Nanobody variants against a cellobiose-specific IIB component

The target was the cellobiose-specific IIB component of the bacterial phosphotransferase system (PTS), which couples sugar uptake to phosphorylation. The site was a mostly helical surface with a few loop residues.

Target sequence: MIKIMLACSAGMSTSLLVTKMEDAAKENGIEAKIWAISEVNLKNEIENCDVLLLGPQVRYVLGKATEMAKPYNIPVEVINMMDYGRCNGKAVLDRAVELNSSK

Starting nanobody (VHH, 122 residues): EVQLVESGGGLVQPGRSLTLSCAASGFTYRTISMGWYRQAPGKQRELVALIIDDQTDYADSVKGRFTISRDNAKNSIYLQMNSLRPEDTALYYCAKYHIAKVGGKPVLIEYWGQGTQVTVSS

The predicted pose of the binder on its target:
């Protein structure tokens, strides 16, 4: 089971994107746990995931998040803006799986 | 209801420029994004340019030539198209994505305009 965490800013709706990713995982037989946090909780939550994806609005934390993730061997990436803006759950899920398999 | 009206299309020669406009009206809830899409004859509709808050992104085929912008006072977005090529010939659509709750679950709502034709030909 792959554990995929999304970090977003307050006031952004990532719940739909998480739902779309869960739907895609079910449709493609992928066992995944997918959830979102506020970026202010990143330090407390980062060790709980296999892959960390950042919403486009929190791109500014990429460097810090990458350094936090390094001891845990967790890939960190900003979600492709075209996929985020269309809530393309399958594309975002596929990228997370790819990142996890490239560890 | 929500309406999106595109304008500014036309017939132009290769290398020329056009500016497309999209005026949005009506009530919307939490907007995720607005953008421009295009559909060439015999092809699938493709995303051309997207704006989320202050951030923009483009399809690779138009990077450096097209610019999306927004005028919040007029509730409008624009697409500046420079160095037009015959491959840019398409029906150009404005789209708006937002989230509403239906039965307690978040649902993506898409609004589309009627489209404006851009034809690039000698």
């Amino acid at each position: 089971m792959i554990k995929i965490m999304l970090a977003c800013s307050a006031g952004m709706s990532t719940s739909l994107l998480v739902t779309k990713m869960e739907d895609a995982a079910k449709e493609n037989g992928i066992e995944a746990k997918i959830w979102a946090i506020s970026e202010v909780n990143l330090k407390n939550e980062i060790e709980n995931c296999d892959v960390l994806l950042l919403g486009p609005q929190v791109r500014y934390v990429l460097g810090k998040a990458t350094e936090m993730a390094k001891p845990y061997n967790i890939p960190v990436e900003v979600i492709n803006m075209m996929d985020y803006g269309r809530c393309n759950g399958k594309a975002v899920l596929d990228r997370a799986v790819e990142l996890n398999s490239s560890k | 209801e929500v309406q999106l009206v595109e304008s500014g299309g036309g017939l132009v020669q290769p290398g020329r420029s056009l500016t497309l406009s999209c005026a949005a009206s009506g009530f919307t809830y939490r907007t995720i994004s607005m953008g421009w899409y295009r559909q060439a004859p015999g092809k699938q509709r493709e995303l051309v340019a997207l704006i989320i808050d202050d951030q923009t992104d483009y399809a690779d085929s138009v990077k450096g030539r097209f610019t999306i912008s927004r005028d919040n006072a007029k509730n409008s977005i624009y697409l500046q198209m420079n160095s037009l090529r015959p491959e840019d010939t398409a029906l150009y659509y404005c789209a708006k994505y937002h989230i509403a709750k239906v039965g307690g679950k978040p649902v993506l709502i898409e609004y589309w305009g009627q489209g404006t034709q851009v034809t690039v030909s000698s």

Nothing here was measured; every structure and every effect on binding was predicted. Residues were numbered sequentially along each chain, with no antibody scheme. Each round made substitutions in the incumbent, the best binder so far, within its three binding loops, CDR1 to CDR3.

Round 1. The substitutions p.Ile52Phe + p.Asp57Tyr put two aromatic rings into CDR2. The starting binder could not be placed reliably on the target, so the old contacts were unknown. The pair appeared detrimental to predicted binding and was dropped. The variant's placement was also uncertain, leaving no structural explanation.

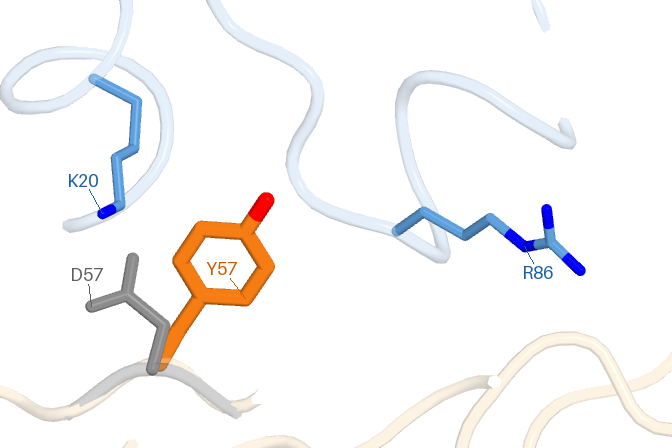
Close-up of p.Asp57Tyr with target Lys20 and Arg86, the old binder overlaid on the new pose (old side chain gray, new orange, target blue). Here and below, any dashes link polar atoms that lie close in one sampled model; the text counts only contacts that most of the models share.

Round 2. The substitution p.Tyr58Phe removed a hydroxyl from a CDR2 residue whose partners were likewise unknown. As a result, predicted affinity was neither appreciably gained nor lost, and the starting design stayed. There was still no dependable pose to interpret.

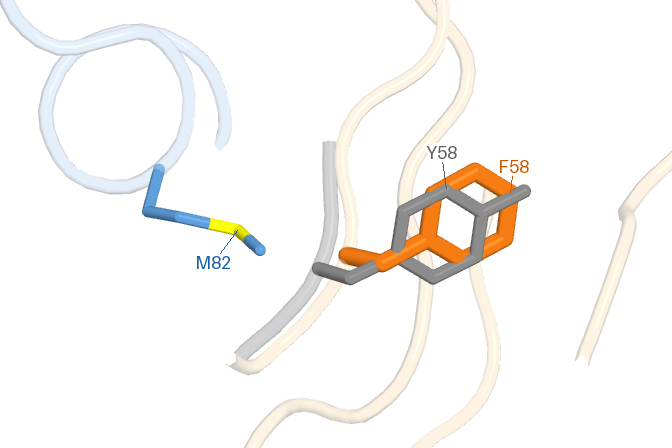
Close-up of p.Tyr58Phe with target Met82.

Round 3. In CDR1, p.Arg30Gly + p.Ile32Leu replaced two residues with no assignable contacts. This binder was predicted to be a far stronger hit than the incumbent and took its place. A credible pose emerged, with Leu32 against target Tyr84 and Gly85, while Gly30 made no lasting contact. Leucine's shape may have fitted better, or losing arginine may have freed the loop; the effects could not be separated.

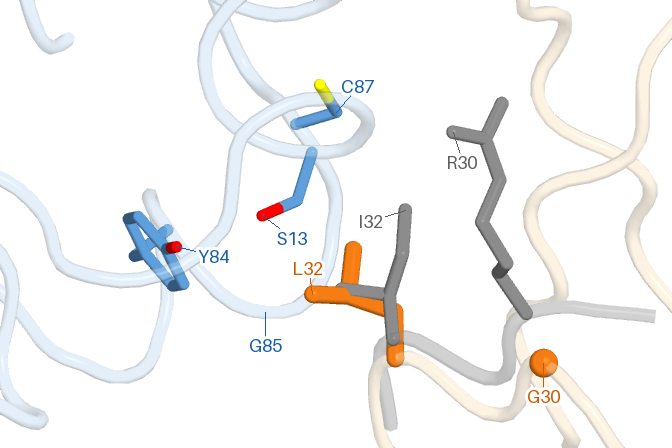
Close-up of p.Arg30Gly + p.Ile32Leu with target Ser13, Tyr84, Gly85 and Cys87.

Round 4. The pair p.Ser33Asp + p.Ile52Arg introduced two charges. Ser33 in CDR1 had touched target Gly85 and hydrogen-bonded to its backbone, and Ile52 in CDR2 had rested on target Met81 and Gly85. Under these substitutions, predicted affinity moved sharply downward. The variant had no reliable pose, plausibly because burying charge against this uncharged patch was costly.

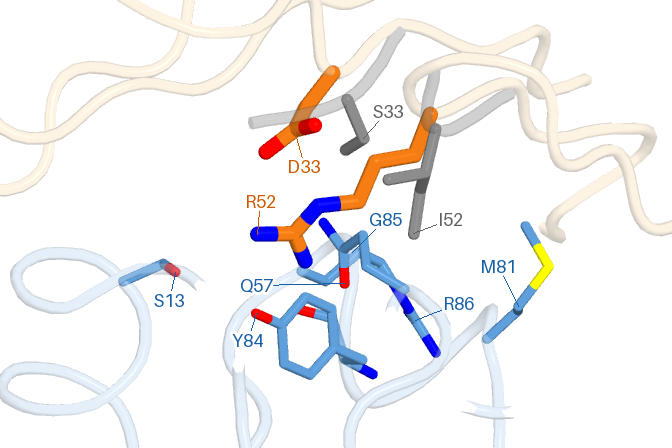
Close-up of p.Ser33Asp + p.Ile52Arg, overlaid on the earlier pose, with target Met81, Tyr84 and Gly85.

Round 5. The pair p.Leu32His + p.Asp57Thr altered the CDR1 leucine beside target Tyr84 and Gly85 and the CDR2 aspartate against target Met81 and Met82. With both in place, the binder was predicted to underperform the incumbent badly. Its position became uncertain. Polar histidine may have suited the leucine's niche poorly, although threonine could also have been responsible.

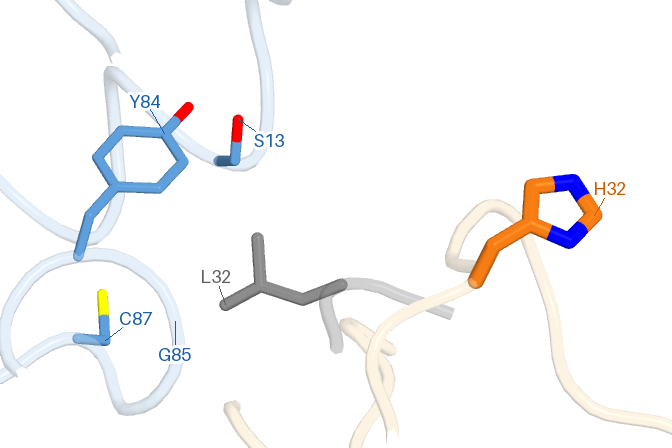
Close-up of p.Leu32His, overlaid on the earlier pose, with target Tyr84 and Gly85.

Round 6. The single substitution p.Ile52Met changed the CDR2 residue lying on target Met81 and Gly85. In predicted binding, the variant was improved, and it became the incumbent. Met52 reached target Pro56, Met81 and Tyr84, suggesting that a longer, unbranched chain fitted this nonpolar patch better. Elsewhere, binder Tyr37 gained a hydrogen bond to target Arg86, and binder Leu50 met target Met81 and Arg86. Binder Leu32 and Asp57 let go of target Tyr84 and Met81, respectively.

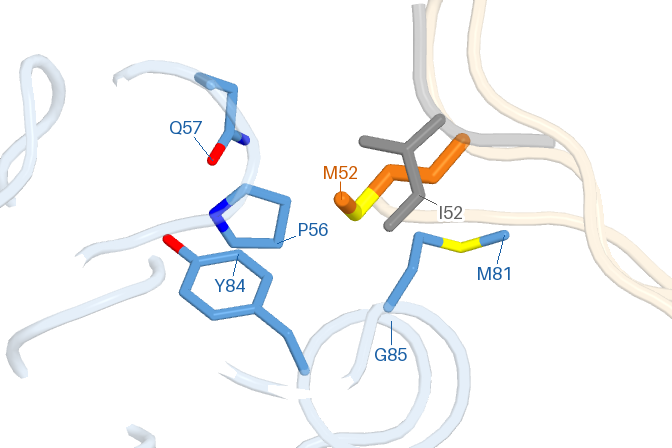
Close-up of p.Ile52Met with target Pro56, Gln57, Met81, Tyr84 and Gly85.

Round 7. The pair p.Leu50Tyr + p.Pro106Met changed a CDR2 leucine spanning target Met81, Met82, Gly85 and Arg86, and a CDR3 proline on target Met12. It appeared strongly detrimental to predicted binding. Tyr50 kept those partners and hydrogen-bonded to the backbone of target Gly85 and Arg86, while Met106 added target Ser15. However, binder Ser33, Leu47 and Lys101 lost packing contacts, so accommodating the larger residues may have disturbed the surrounding fit.

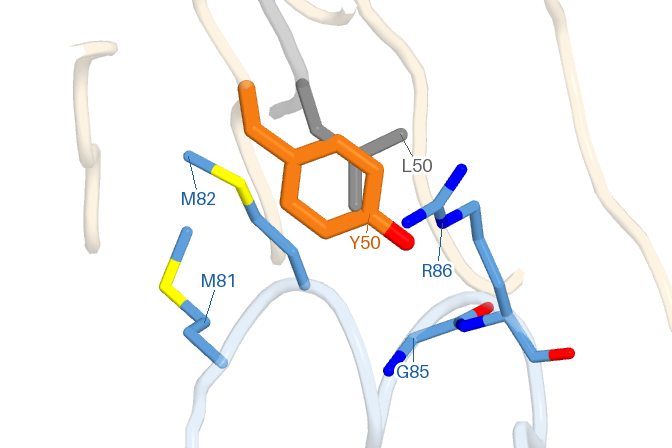
Close-up of p.Leu50Tyr with target Met81, Met82, Gly85 and Arg86.

Round 8. The pair p.Leu32Phe + p.Tyr58Trp enlarged one residue touching target Gly85 and another grazing target Met82. As a result, much predicted affinity was lost. Phe32 spread over target Ser13, Tyr84, Gly85 and Cys87, and Trp58 stayed peripheral, but binder Leu50 left target Arg86. The phenyl ring may have wedged the surfaces out of register despite its extra contacts.

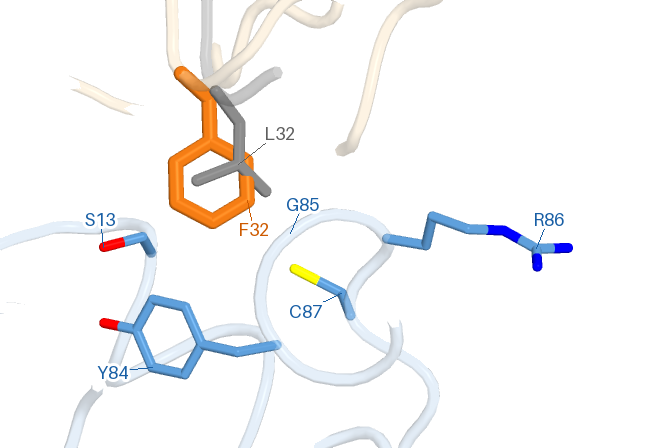
Close-up of p.Leu32Phe with target Ser13, Tyr84, Gly85, Arg86 and Cys87.

Round 9. In CDR2, p.Leu50Gly + p.Asp53Ser removed the side chain covering target Met81, Met82, Gly85 and Arg86 and shortened one that brushed target Gln57. This binder was a far weaker predicted hit than the incumbent. Gly50 scarcely reached the two methionines, Ser53 remained marginal, and binder Leu47 and Asp57 lost contacts. A cavity left by the leucine was the likeliest cause.

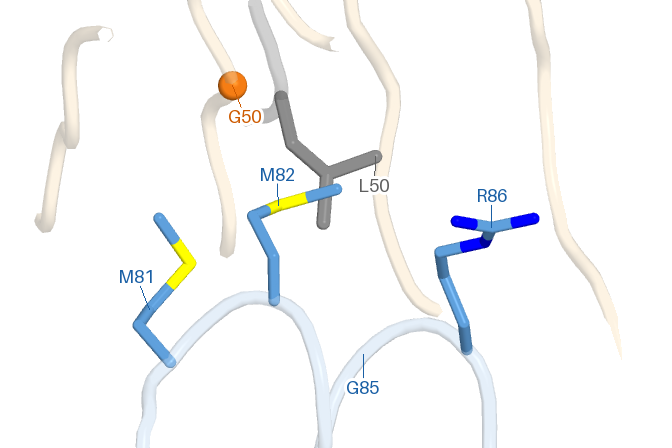
Close-up of p.Leu50Gly with target Met81, Met82, Gly85 and Arg86.

Round 10. The pair p.Leu32Ile + p.Tyr97Ile replaced the leucine on target Gly85 and a CDR3 tyrosine lying against target Arg86. Under these substitutions, modelled affinity moved steeply downward. Ile32 shifted to target Ser13, Ile97 only skimmed target Gly85, and binder Leu50 lost target Arg86, although binder Tyr37 now leaned on it. Removing the ring beside that arginine probably contributed.

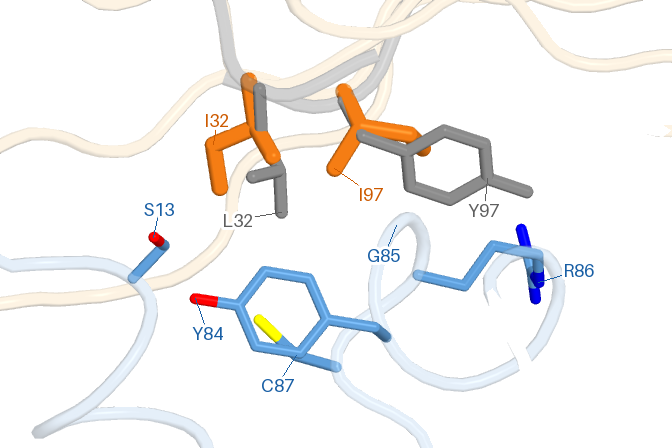
Close-up of p.Leu32Ile + p.Tyr97Ile with target Ser13, Gly85 and Arg86.

Round 11. The pair p.Leu50Val + p.Pro106Ile shortened the leucine over target Met81, Met82, Gly85 and Arg86 and replaced the proline on target Met12. With both in place, the binder was predicted to fall far short of the incumbent. Ile106 added target Leu16, but Val50 held only the two methionines, and binder Tyr37 lost its hydrogen bond. Valine was probably too short to span the patch.

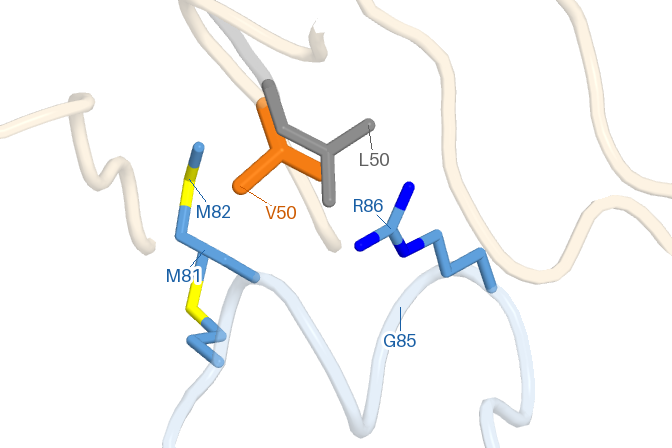
Close-up of p.Leu50Val with target Met81, Met82, Gly85 and Arg86.

Round 12. Alone, p.Tyr97Glu exchanged the ring against target Arg86 for an acid. Predicted binding was severely impaired. Glu97 formed no salt bridge with the arginine and merely grazed target Gly85. The ring's broad surface apparently mattered more than an opposite charge.

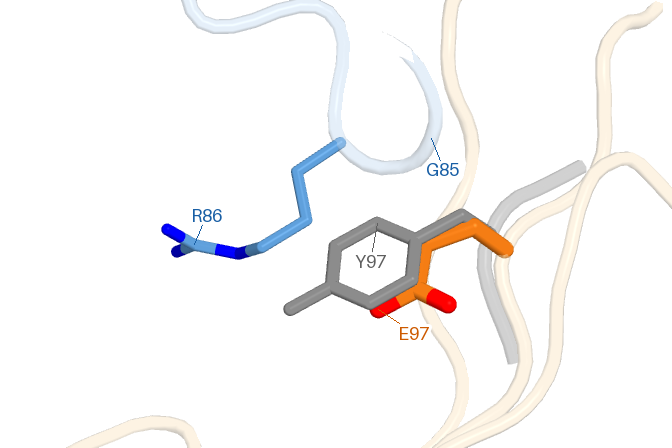
Close-up of p.Tyr97Glu with target Gly85 and Arg86.

Round 13. The pair p.Leu50Tyr + p.Asp57Arg enlarged the residue facing the target's Met81 to Arg86 stretch and reversed the charge beside target Met82. It appeared highly detrimental to computed binding. No trustworthy pose remained to explain why, though tyrosine at position 50 had now accompanied large losses with different partners.

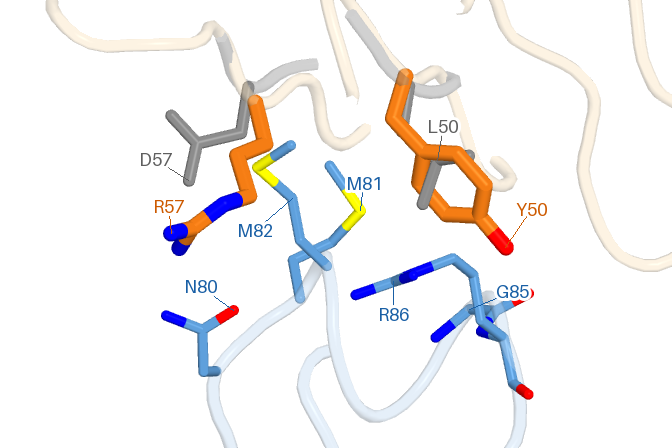
Close-up of p.Leu50Tyr + p.Asp57Arg, overlaid on the earlier pose, with target Met81, Met82 and Arg86.

Round 14. The pair p.Ser33Ala + p.Thr56Pro changed the serine bonded to the backbone of target Gly85 and a CDR2 threonine just reaching target Met81. As a result, a great deal of predicted affinity was lost. Ala33 still touched the glycine without the hydrogen bond, and binder Leu50 left target Arg86. A new hydrogen bond from binder Asp53 to target Gln57 did not compensate. The missing hydroxyl was a plausible cause, as was proline's constraint on the loop.

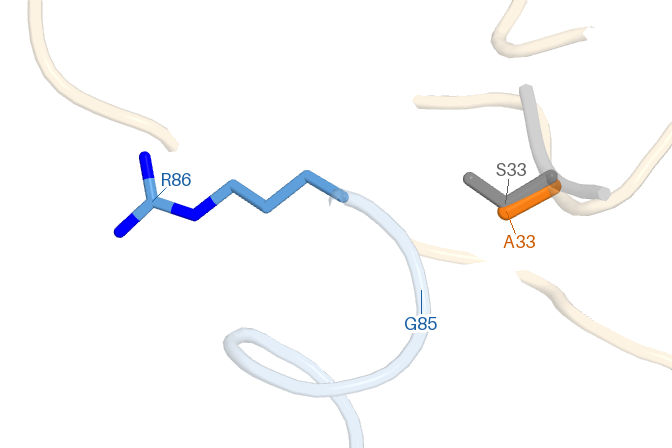
Close-up of p.Ser33Ala with target Gly85 and Arg86.

Round 15. The pair p.Leu32Ile + p.Tyr58Leu altered the leucine on target Gly85 and the tyrosine at the edge of target Met82. This binder was predicted to be a much weaker hit than the incumbent. Ile32 touched target Ser13 and Gly85, and Leu58 remained marginal. These contacts did not explain so large a loss.

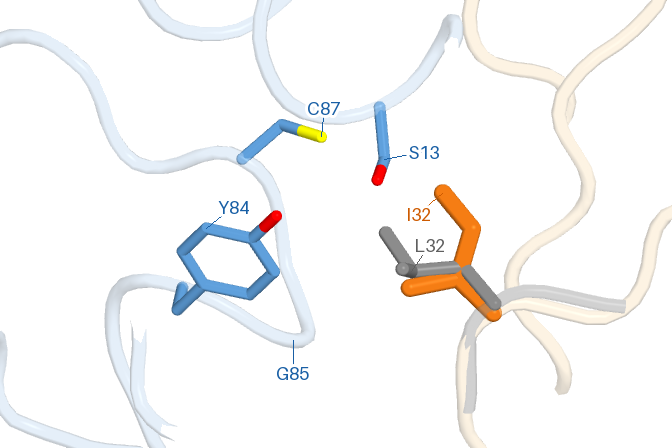
Close-up of p.Leu32Ile with target Ser13, Tyr84, Gly85 and Cys87.

Round 16. The substitution p.Tyr97Phe removed only the hydroxyl from the ring against target Arg86. Under it, predicted affinity moved far downward. Phe97 still met the arginine, but binder Leu47 and Leu50 lost it, and binder Leu108 left target Cys87. The hydroxyl may have helped organize this region, although no hydrogen bond from it to the target had been seen.

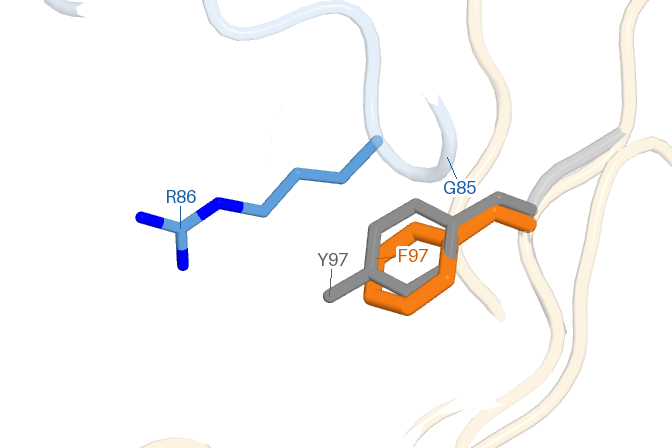
Close-up of p.Tyr97Phe with target Gly85 and Arg86.

Round 17. The pair p.Leu50Trp + p.Thr56Glu replaced the leucine across target Met81, Met82, Gly85 and Arg86 and the threonine brushing target Met81. With both in place, the binder was expected to underperform the incumbent by a wide margin. Trp50 kept only the methionines, and Glu56 stayed peripheral. Binder Leu32 and Ser33 both parted from target Gly85, hydrogen bond included, suggesting that the bulky indole held CDR1 away.

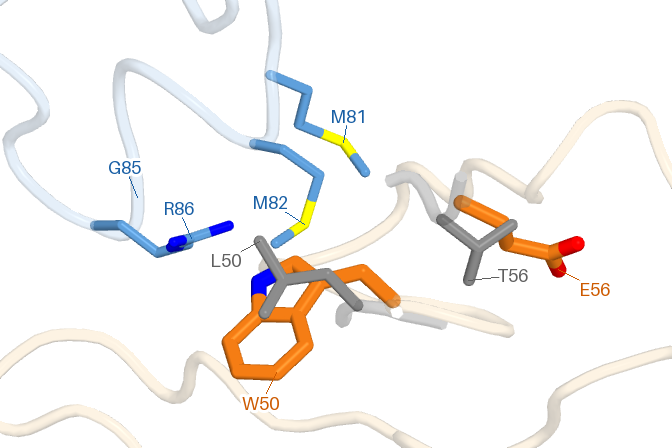
Close-up of p.Leu50Trp + p.Thr56Glu with target Met81, Met82, Gly85 and Arg86.

Round 18. The substitution p.Tyr97Lys put a positive charge where the ring had met target Arg86. In predicted binding, the variant was greatly impaired. It could not be placed with confidence. Repulsion was possible, but since glutamate and phenylalanine had also fared badly, losing tyrosine's particular fit was the more general explanation.

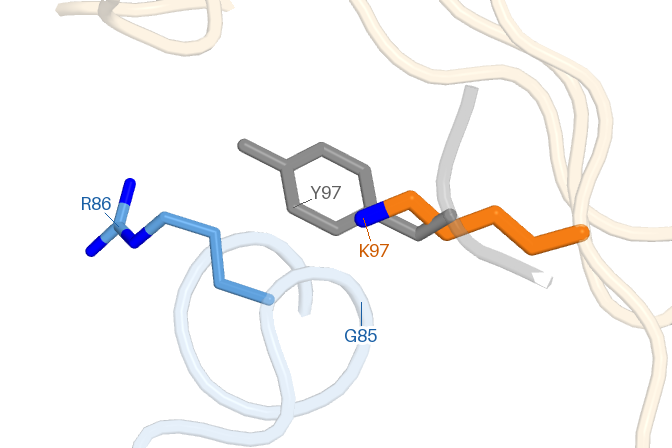
Close-up of p.Tyr97Lys, overlaid on the earlier pose, with target Gly85 and Arg86.

Round 19. The pair p.Gln55Leu + p.Pro106Leu changed CDR2 and CDR3. Gln55 had touched target Pro56 and Met81 and hydrogen-bonded to that proline's backbone, while Pro106 had rested on target Met12. The pair appeared beneficial to predicted binding and was kept. Leu55 covered target Pro56, Gln57 and Met81, and Leu106 reached target Met12 and Leu16. Added nonpolar contact probably outweighed losing the hydrogen bonds of binder Gln55 and Tyr37 and the contact of binder Lys101 with target Met12. Neither leucine was tested alone.

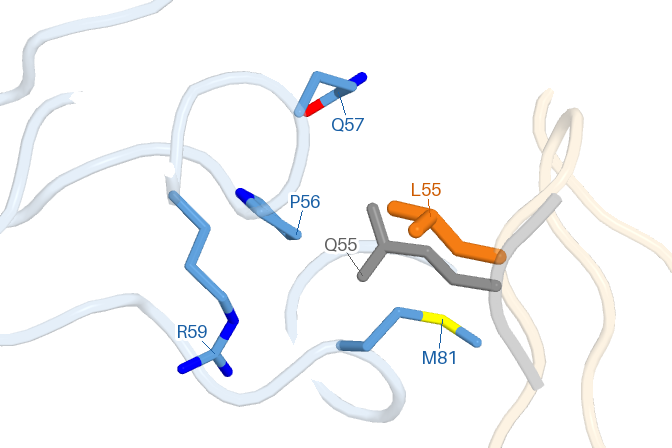
Close-up of p.Gln55Leu with target Pro56, Gln57, Arg59 and Met81.

The best design carried p.Arg30Gly + p.Ile32Leu + p.Ile52Met + p.Gln55Leu + p.Pro106Leu. It was predicted to bind far better than the start, through a confidently modelled interface.

Final sequence: EVQLVESGGGLVQPGRSLTLSCAASGFTYGTLSMGWYRQAPGKQRELVALIMDDLTDYADSVKGRFTISRDNAKNSIYLQMNSLRPEDTALYYCAKYHIAKVGGKLVLIEYWGQGTQVTVSS

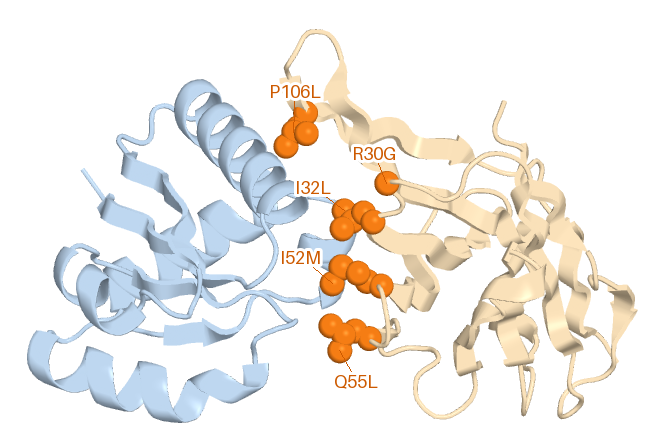
The final complex, with the target pale blue, the binder pale orange and side chains that differ from the start as orange spheres.

Around target Gly85 and Arg86, the predictions favored a precise fit: binder Leu32 against the glycine, Ser33 hydrogen-bonded to its backbone, Tyr97 against the arginine, and a medium-sized Leu50 spanning both along with target Met81 and Met82. Framework Leu47 and CDR2 Asp57 added contacts with target Met82. The evidence was firmest for Tyr97, which was replaced alone; positions 32, 33 and 50 changed only in pairs.

On either side, the predictions favored aliphatic side chains with reach. Binder Met52 and Leu55 covered target Pro56, Gln57 and Met81, while binder Ile99, Leu106 and Leu108 together covered target Met12, Ser13, Leu16 and Cys87.

The predictions disfavored variants with charges at binder positions 33 and 52, rings at 32 or 50, a smaller residue at 50, or any tested replacement of Tyr97. Extra contacts or hydrogen bonds did not rescue variants that loosened the packing around target Gly85 and Arg86.